# Minibinder variants against the ribonuclease P protein component

The target is the ribonuclease P protein component from Chromatiaceae.

Target sequence: MKQFGFTRLMRLVDPGDFKQIFAAGERVSSKAFTVLYHSNSLEYPRLGMAIPRKHFSRAVDRNRIKRLVRESFRQRQQVLGGRDLVVLSKPGINRHPNSDLLRCLERQWIGLVKQCSDS

Starting binder sequence: NPEDDEEELEAQFYHLMLDMSEMIRKGDLDAGKIRRSLEEIIRLVREAERLGVMSRTLEEQAIRSLMLYDELVARRRAAQ

Here is the predicted structure of the unmutated complex.
Amino acid sequence: MKQFGFTRLMRLVDPGDFKQIFAAGERVSSKAFTVLYHSNSLEYPRLGMAIPRKHFSRAVDRNRIKRLVRESFRQRQQVLGGRDLVVLSKPGINRHPNSDLLRCLERQWIGLVKQCSDS
Amino acid sequence: NPEDDEEELEAQFYHLMLDMSEMIRKGDLDAGKIRRSLEEIIRLVREAERLGVMSRTLEEQAIRSLMLYDELVARRRAAQ
């Protein structure tokens, strides 16, 4: 049953929460993605994705990238904790193989968690 | 389809808001960049209207984009 599945949680960030992410949020960047994040008051993370058509020549490639991000997020929910996150693709992202993109995301998840602990 | 078009414009608004947020954080108050940010907000709103997908979500993103633009203008005026 997917009534509370990741599709709804992965897309929707409350209007007030968008203001916090973009006004006061932190970022972790790689060659493929920018990850914006901000602490929320929940016990779980939420994901927004900004992966525009113009970064891809084919819809199948865009859909592949969206799936990679969702799956990486899903596997790291415990580590990400009570954070709202927006993952934005960078131009040129389609030049990288799936393994590189997953490695980028993994490093970005670990990096944003360490930023909170080490700062 | 209309849902896919809305999602696309949503993604473009997010990128625009990220760009403006970075300009604020870095103190990058270049007049040309600020002007292009407003032009992009207007373009996105017109595109949403043209495609018939102007939703409450996209309206809120347009308002938030304008708030960030206003902040850039205010900061530039204060720096002059």
């Amino acid at each position: 049953m997917k009534q509370f599945g990741f599709t709804r949680l992965m897309r929707l960030v409350d209007p007030g929460d968008f203001k916090q992410i973009f006004a006061a949020g932190e970022r972790v960047s790689s060659k493929a993605f920018t990850v914006l994040y901000h602490s929320n008051s929940l016990e779980y993370p939420r994901l927004g994705m900004a992966i525009p058509r113009k970064h891809f020549s084919r819809a199948v490639d865009r859909n592949r990238i969206k799936r990679l991000v969702r799956e990486s997020f899903r596997q790291r929910q415990q580590v990400l904790g009570g954070r709202d996150l927006v993952v934005l693709s960078k131009p040129g992202i389609n030049r990288h193989p799936n393994s590189d993109l997953l490695r980028c995301l993994e490093r970005q998840w670990i990096g944003l968690v360490k930023q909170c602990s080490d700062s | 389809n209309p849902e896919d078009d809305e999602e696309e414009l949503e993604a473009q608004f997010y990128h625009l808001m990220l760009d403006m947020s970075e300009m604020i954080r870095k103190g990058d108050l270049d007049a040309g960049k600020i002007r292009r940010s407003l032009e992009e907000i207007i373009r996105l709103v017109r595109e949403a209207e043209r495609l018939g997908v102007m939703s409450r979500t996209l309206e809120e993103q347009a308002i938030r984009s304008l708030m960030l633009y206003d902040e850039l203008v205010a900061r530039r005026r204060a720096a002059q």

All structures and outcomes here are computed, so the rankings reflect predicted interface scores and not measured affinities.

## Helix 1 against the target's loop and strands

Round 1 changes Glu8 to Asp in helix 1 of the starting binder, the first parent. Glu8 lies against target Pro52 and Arg53, hydrogen bonds to the Arg53 backbone and forms a salt bridge with Arg62. Predicted affinity rises sharply, and the variant becomes the parent. Asp8 keeps the packing and backbone bond at Arg53 but gives up Pro52 and Arg62. The shorter side chain may make that bond with less strain, although the contacts alone do not explain so large a gain.

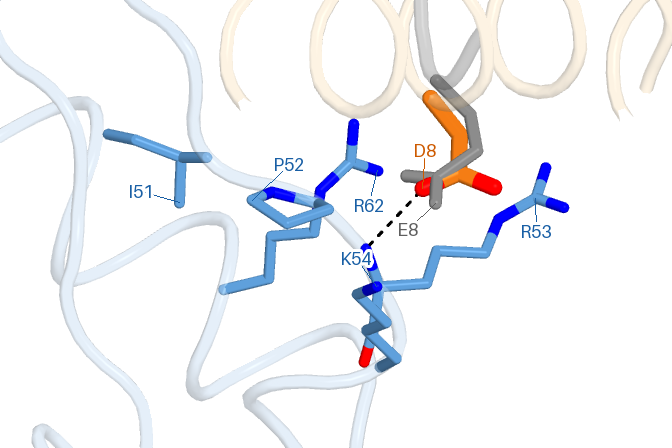
Glu8 to Asp, with the old side chain in gray, the new one in orange, and target residues including Pro52, Arg53 and Arg62 in blue. These views use one predicted model apiece and draw its polar contacts as dashes; the text follows the consensus of the predictions, so the two can differ.

Further along helix 1, round 2 changes Leu18 to Phe, where the leucine touches the target's strand residues Leu36 and Leu88. The change is predicted to boost binding and is kept. Binder Phe18 retains both partners and also reaches target Phe22 and Thr34, so the larger ring probably covers this mostly hydrophobic surface more fully.

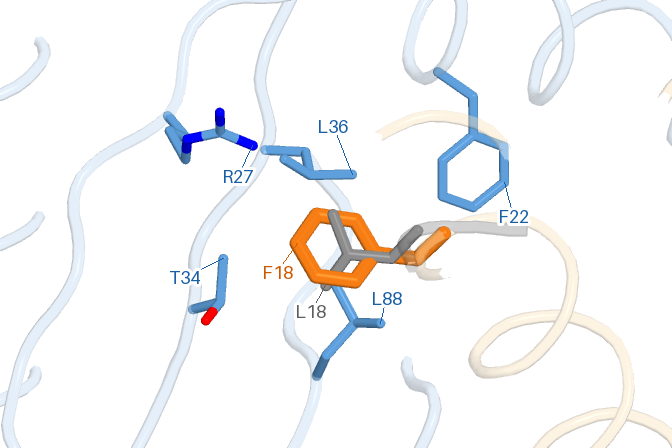
Leu18 to Phe, with target Phe22, Thr34, Leu36 and Leu88.

Round 3 changes Lys26 to Glu, at a helix 1 position with no persistent target contact. Predicted affinity is essentially unchanged, and the parent stays. Glu26 finds no lasting partner either, which likely explains why reversing the charge matters so little.

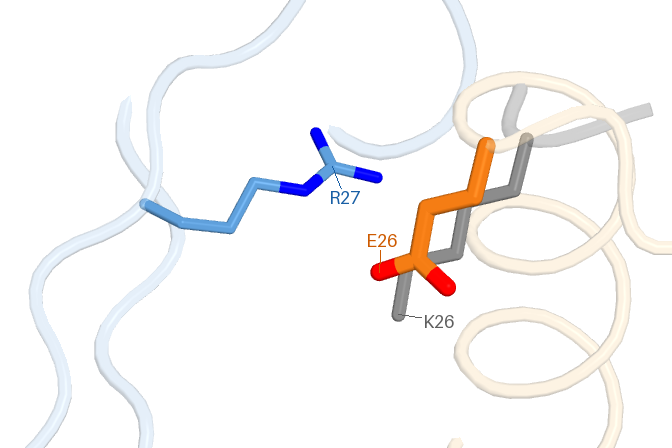
Lys26 to Glu, with target Arg27.

## Helix 3 against the target's Pro15 helix

In round 4, the change is Arg64 to Tyr in binder helix 3. The arginine rests on target Pro15 and sits close to target Lys19, which is also positive. The variant is superior by the score and becomes the parent. Tyr64 lies against target Phe18, Lys19 and Phe22, while binder Met17 and Glu60 gain contact with target Phe18. Relief of charge repulsion and added aromatic packing may both contribute.

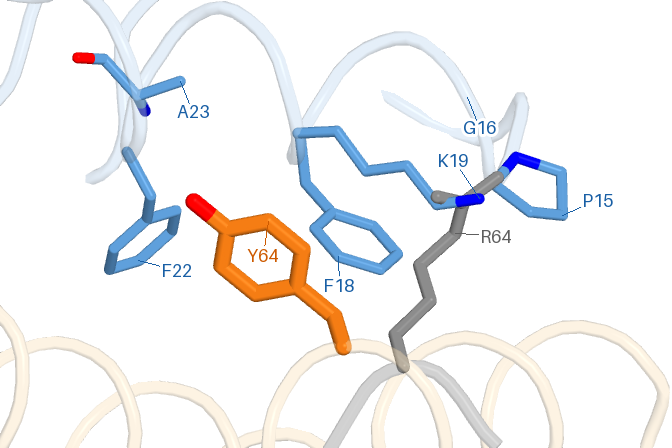
Arg64 to Tyr, with target Pro15, Phe18, Lys19 and Phe22.

## The basic patch and the neighbouring loop

Round 5 changes Asp8 to Tyr. In the parent, Asp8 holds target Arg53 through packing, a salt bridge and a backbone hydrogen bond. This change is expected to reduce affinity greatly and is dropped. Tyr8 still leans on Arg53 but makes neither polar interaction, and binder Asp4 loses its salt bridges to target Arg53 and Arg62. A bulky neutral ring appears to suit this basic site poorly.

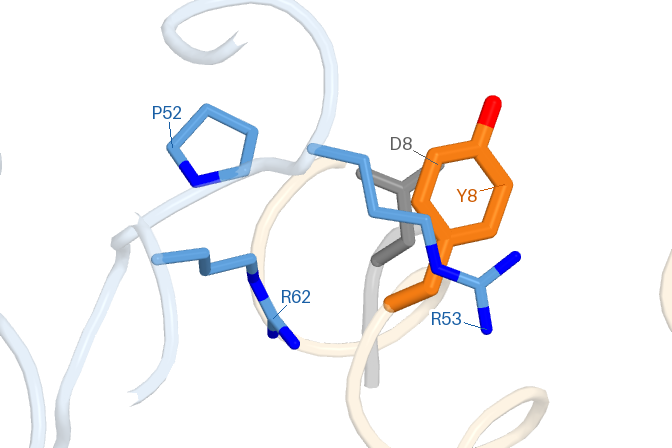
Asp8 to Tyr, with target Pro52, Arg53 and Arg62.

Round 6 combines Asp4 to Glu and Glu6 to Arg in helix 1 with Gln61 to Met in helix 3. Asp4 pairs with target Arg53 and Arg62, Glu6 has no regular partner, and Gln61 touches target Phe18. The set is predicted to be harmless but no help, so the parent is retained. Glu4 only grazes the two arginines, Arg6 stays clear of the target, and Met61 keeps the Phe18 contact. The salt bridges at position 4 may therefore be dispensable.

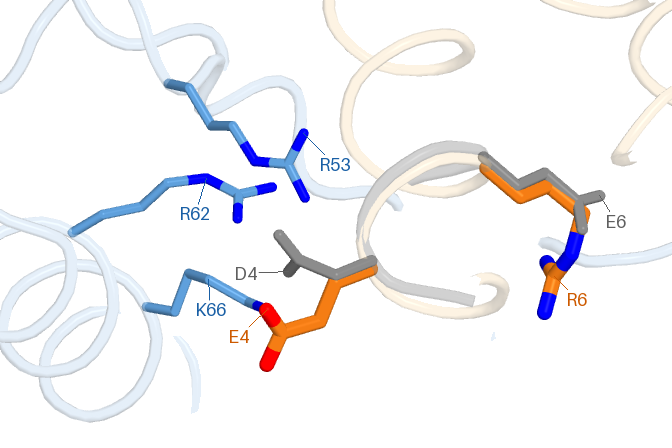
Asp4 to Glu and Glu6 to Arg, with target Arg53, Arg62 and Lys66.

Round 7 changes Asp8 to Glu, lengthening the acid that holds target Arg53. Predicted affinity falls, and Asp8 stays. Glu8 keeps the backbone bond, shifts its salt bridge to target Arg62 and touches Pro52. Elsewhere, binder His15 loses a hydrogen bond to the target Ser89 backbone, and binder Glu60 loses its contacts with target Phe18 and Lys19. The extra methylene may seat the binder less well despite adding local contacts, in agreement with round 1.

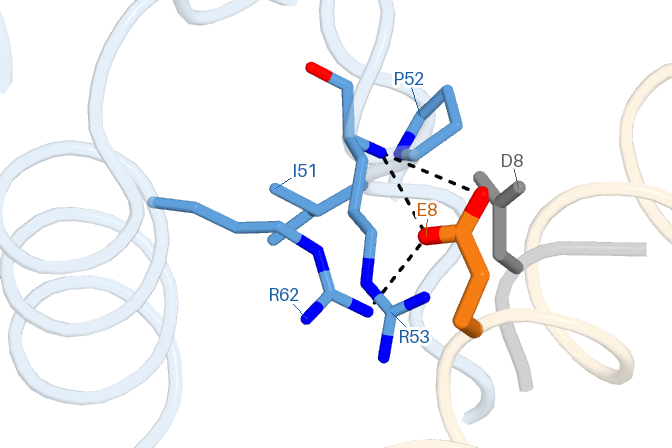
Asp8 to Glu, with target Pro52, Arg53 and Arg62.

Round 8 joins Asp8 to Glu with Asp4 to Pro and, in helix 3, Glu60 to Gln. Both aspartates pair with target Arg53, Asp4 also with Arg62, and Glu60 touches target Pro15 and Phe18 while pairing with Lys19. The variant is inferior by the score and is set aside. Pro4 hardly reaches Arg53, Gln60 keeps only Pro15, and binder Asp5 loses its salt bridge to Arg53. Glu8 behaves as in round 7 and could account for the decline, but the changes are not separated here.

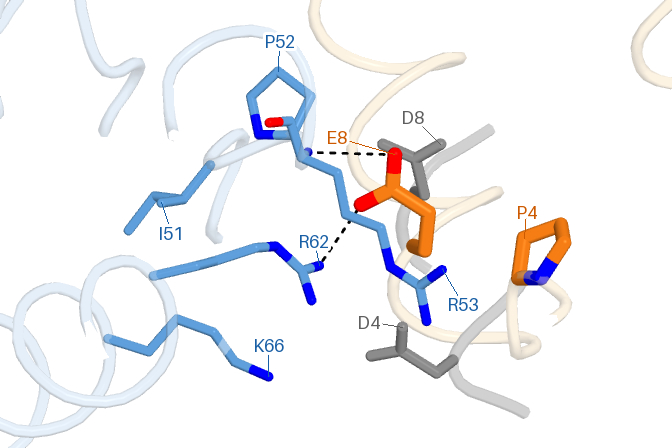
Asp8 to Glu and Asp4 to Pro, with target Pro52, Arg53 and Arg62.

Three helix 1 changes make up round 9: Asp8 to Gln, Ala11 to Val and Tyr14 to Val. Asp8 grips target Arg53, Ala11 fits against target Ala50, Ile51 and Pro52, and Tyr14 spans target Phe18, Phe22, Ala50 and Val86. Together they are predicted to diminish binding severely, and none is kept. Gln8 hydrogen bonds to Arg53 without a salt bridge, Val11 loses Ile51, and Val14 loses Phe22 and Val86. Lost charge, crowding at the loop and reduced aromatic packing are all plausible causes.

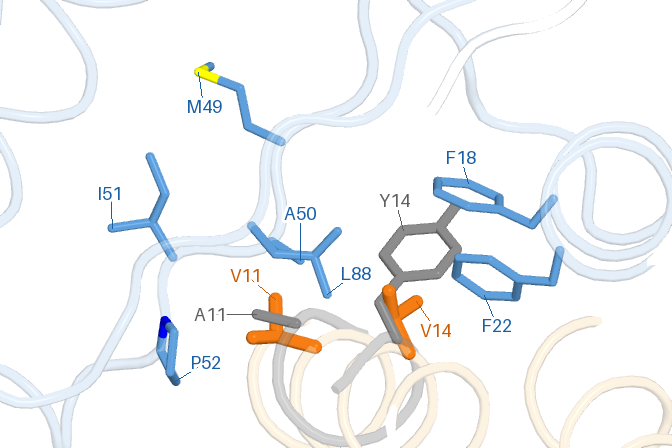
Tyr14 to Val and Ala11 to Val, with target Phe18, Phe22, Ala50, Ile51 and Pro52.

Round 10 changes His15 to Leu in helix 1. The histidine sits against target Ala50, Pro52 and Leu88 and hydrogen bonds to the backbones of Ala50 and Ser89. The change is predicted to be harmful, so His15 remains. Leu15 touches the same three residues but cannot form those bonds, which suggests that the target's backbone here needs a polar partner as well as cover.

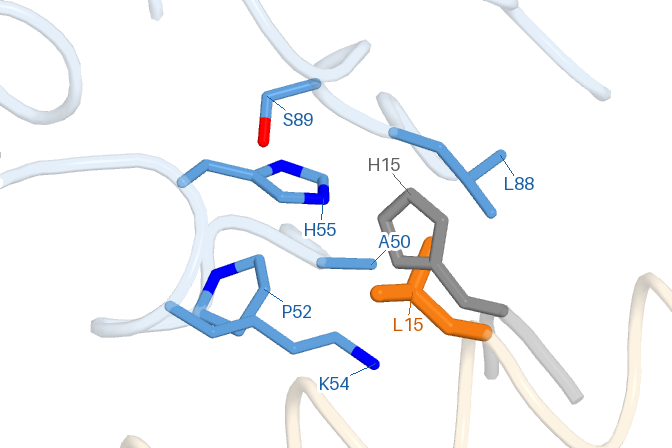
His15 to Leu, with target Ala50, Pro52, Leu88 and Ser89.

## The ends of helix 1 and the aromatic centre

Round 11 makes three changes in helix 1: Asp4 to Tyr, Glu6 to Arg and Glu22 to Tyr. Asp4 pairs with target Arg53 and Arg62, Glu6 is off the interface, and Glu22 pairs with Arg27 on a target strand. The combination is expected to enhance affinity, and all three pass into the parent. Tyr4 lies against target Arg53, Ala59 and Arg62, Arg6 has no lasting contact, and Tyr22 both packs against Arg27 and hydrogen bonds to it. Each tyrosine trades charge pairing for packing on arginine, but this round cannot show which matters.

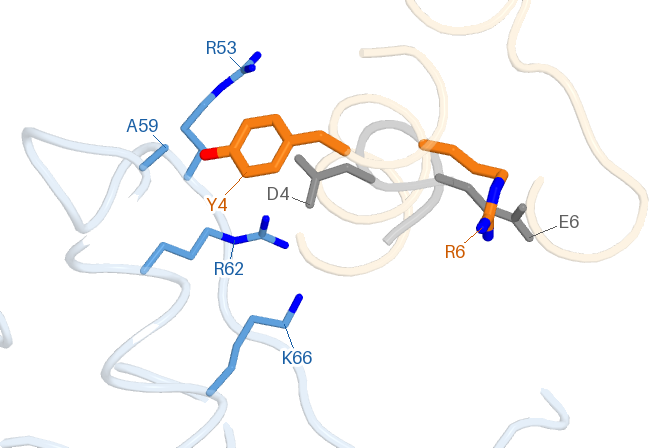
Asp4 to Tyr and Glu6 to Arg, with target Arg53, Ala59 and Arg62.

Round 12 changes binder Phe18 to Thr, Tyr22 to Asp and Tyr64 to Asp. In the parent, the phenylalanine touches target Phe22, Leu36 and Leu88, Tyr22 holds target Arg27, and Tyr64 covers target Pro15, Gly16 and Lys19. Predicted affinity falls steeply, and the parent stands. Thr18 keeps the leucines but loses Phe22, while Asp22 and Asp64 form salt bridges with Arg27 and Lys19, respectively. Binder Arg25 also ends up near the like charge of Arg27. The new ion pairs apparently cannot replace the surface that the rings bury.

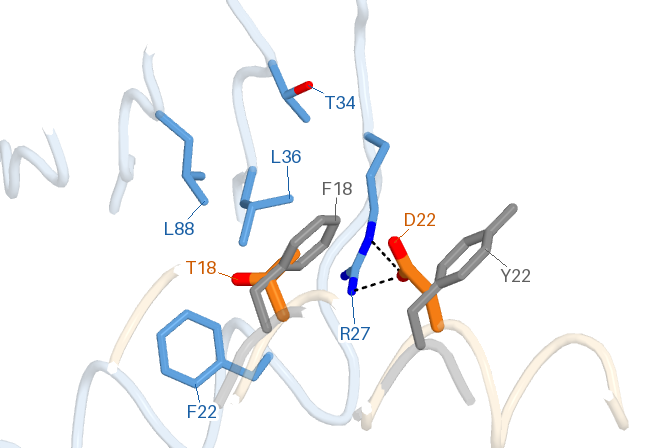
Phe18 to Thr and Tyr22 to Asp, with target Phe22, Arg27, Leu36 and Leu88.

Round 13 changes only Tyr22 to Glu, replacing the ring that packs and hydrogen bonds at target Arg27. By the score the variant is far inferior, and Tyr22 is retained. Glu22 restores the salt bridge, but binder Tyr14, Met17 and Ser21 lose contact with target Pro15, Lys19 and Phe22, respectively. Tyrosine probably suits Arg27 because it offers both a flat face and a hydroxyl, and it may also help position the helix.

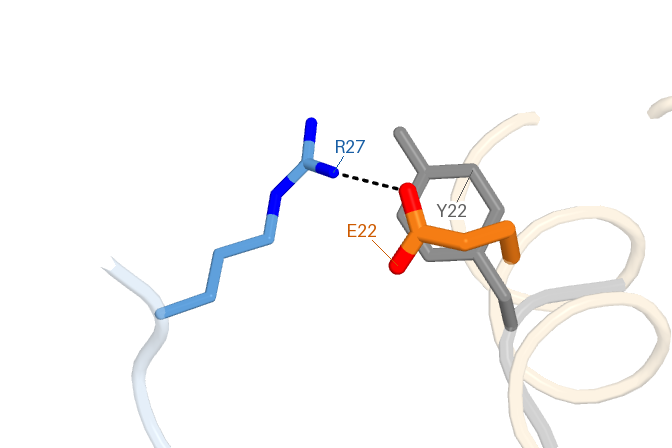
Tyr22 to Glu, with target Arg27.

In round 14, the change is Tyr14 to Ile, in the middle of helix 1, where the ring now meets target Pro15, Phe18 and Phe22. It is predicted to be very harmful and is not kept. Ile14 touches target Phe18 and Ala50 but misses Pro15 and Phe22, and binder Met17 and Leu68 both lose target Lys19. A shorter, branched side chain seems unable to span this patch, as the valine in round 9 also suggests.

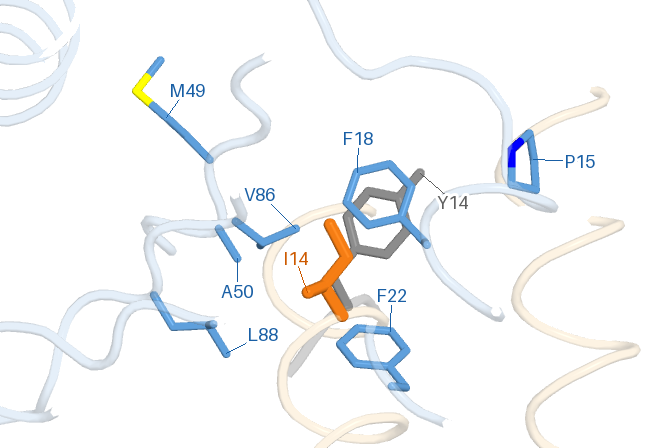
Tyr14 to Ile, with target Pro15, Phe18, Phe22 and Ala50.

## The charged margins and the Ile51 loop

Round 15 changes Tyr4 to Asp, removing the ring from target Arg53, Ala59 and Arg62. The two designs are about level by the score, so the parent keeps Tyr4. Asp4 again forms salt bridges with both arginines, which seem to serve as well as the packing. Taken with round 13, this points to Tyr22 as the main source of the gain in round 11.

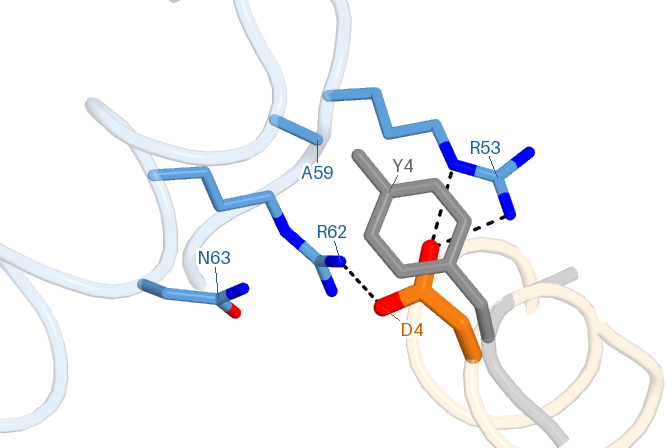
Tyr4 to Asp, with target Arg53, Ala59 and Arg62.

Round 16 combines Tyr4 to Lys and Glu7 to Leu in helix 1 with Leu68 to Lys in helix 3. Tyr4 rests on target Arg53, Ala59 and Arg62, Glu7 pairs with target Lys66, and Leu68 touches target Lys19. The set is expected to reduce affinity sharply and is discarded. The model cannot place this binder reliably, so its contacts are unknown. Adding lysines beside basic target residues while removing an acid plausibly causes repulsion, though no single change can be blamed.

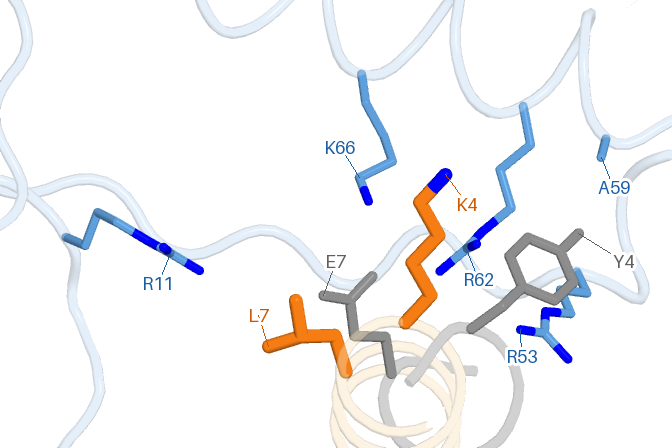
Tyr4 to Lys and Glu7 to Leu, with target Arg53, Arg62 and Lys66.

Round 17 changes Tyr4 to Asp, Tyr22 to Glu and, in helix 3, Met67 to Glu. Tyr4 covers target Arg53, Ala59 and Arg62, Tyr22 holds target Arg27, and Met67 has no consistent partner. These changes are predicted to diminish binding, leaving the parent in place. The binder shifts on the target, with Asp4 pairing with Arg53, Arg62 and Lys66, Glu22 with Arg27, and Glu67 with Lys19. Loss of Tyr22 is the likely cost. The added salt bridges or the shift may explain why the decline is milder than in round 13.

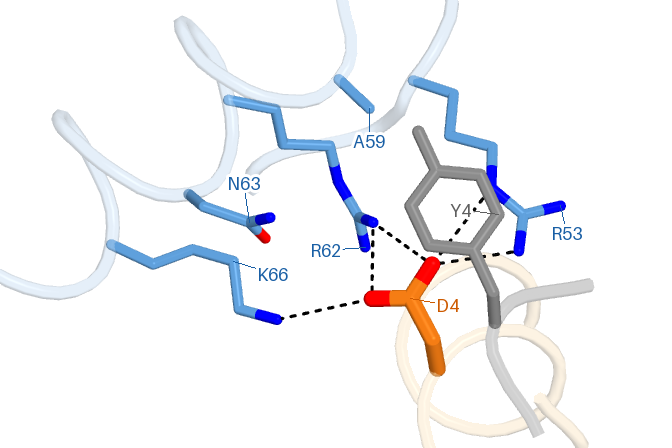
Tyr4 to Asp, with target Arg53, Arg62 and Lys66.

Round 18 changes Ala11 to Ser, where helix 1 meets target Ala50, Ile51 and Pro52. Predicted affinity holds about steady, and the parent keeps Ala11. Ser11 preserves these contacts and adds a hydrogen bond to the Ile51 backbone. The cost of removing water from the hydroxyl may cancel the value of that bond.

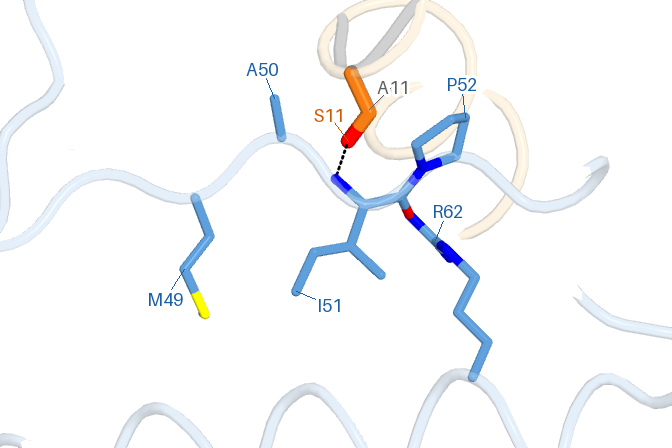
Ala11 to Ser, with target Ala50, Ile51 and Pro52.

## The whole interface

The best design overall is the round 11 variant, which is far superior to the start by the score and has a confidently predicted interface. It carries Asp4 to Tyr, Glu6 to Arg, Glu8 to Asp, Leu18 to Phe, Glu22 to Tyr and Arg64 to Tyr.

Final binder sequence: NPEYDREDLEAQFYHLMFDMSYMIRKGDLDAGKIRRSLEEIIRLVREAERLGVMSRTLEEQAIYSLMLYDELVARRRAAQ

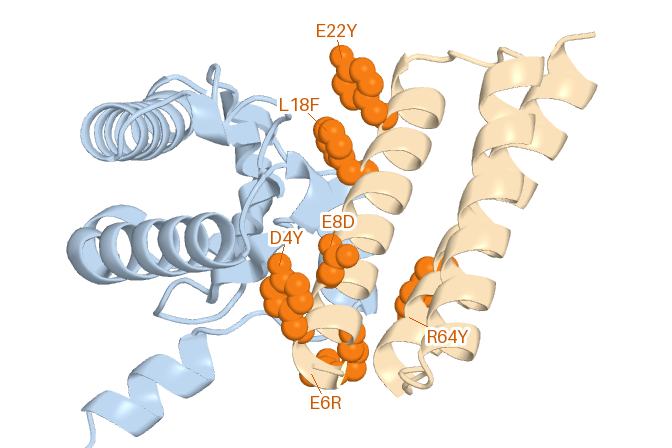
The final complex, with the target in pale blue, the binder in pale orange and the side chains that differ from the start as orange spheres.

The predictions favor a binder whose helix 1 carries most of the interface. Position 8 calls for a short acid that bonds to the backbone of target Arg53, and position 15 for a histidine that reaches the backbones of target Ala50 and Ser89. Aromatic side chains are preferred at the other key binder positions: Tyr14 against target Phe18 and Phe22, Phe18 over target Leu36 and Leu88, Tyr22 on target Arg27, and Tyr64 of helix 3 beside target Lys19. Position 11 accepts alanine or serine, position 4 accepts tyrosine or aspartate, and positions 6 and 26 appear to matter little.

The predictions disfavor longer or bulkier residues at position 8, smaller branched residues at 14 and a purely hydrophobic side chain at 15. They also suggest avoiding positive charge near target Lys19 and the Arg53, Arg62 and Lys66 patch. Although this surface is basic, an acid is not always its best partner: at target Arg27, a tyrosine that packs and hydrogen bonds is predicted to bind better than a glutamate that forms a salt bridge.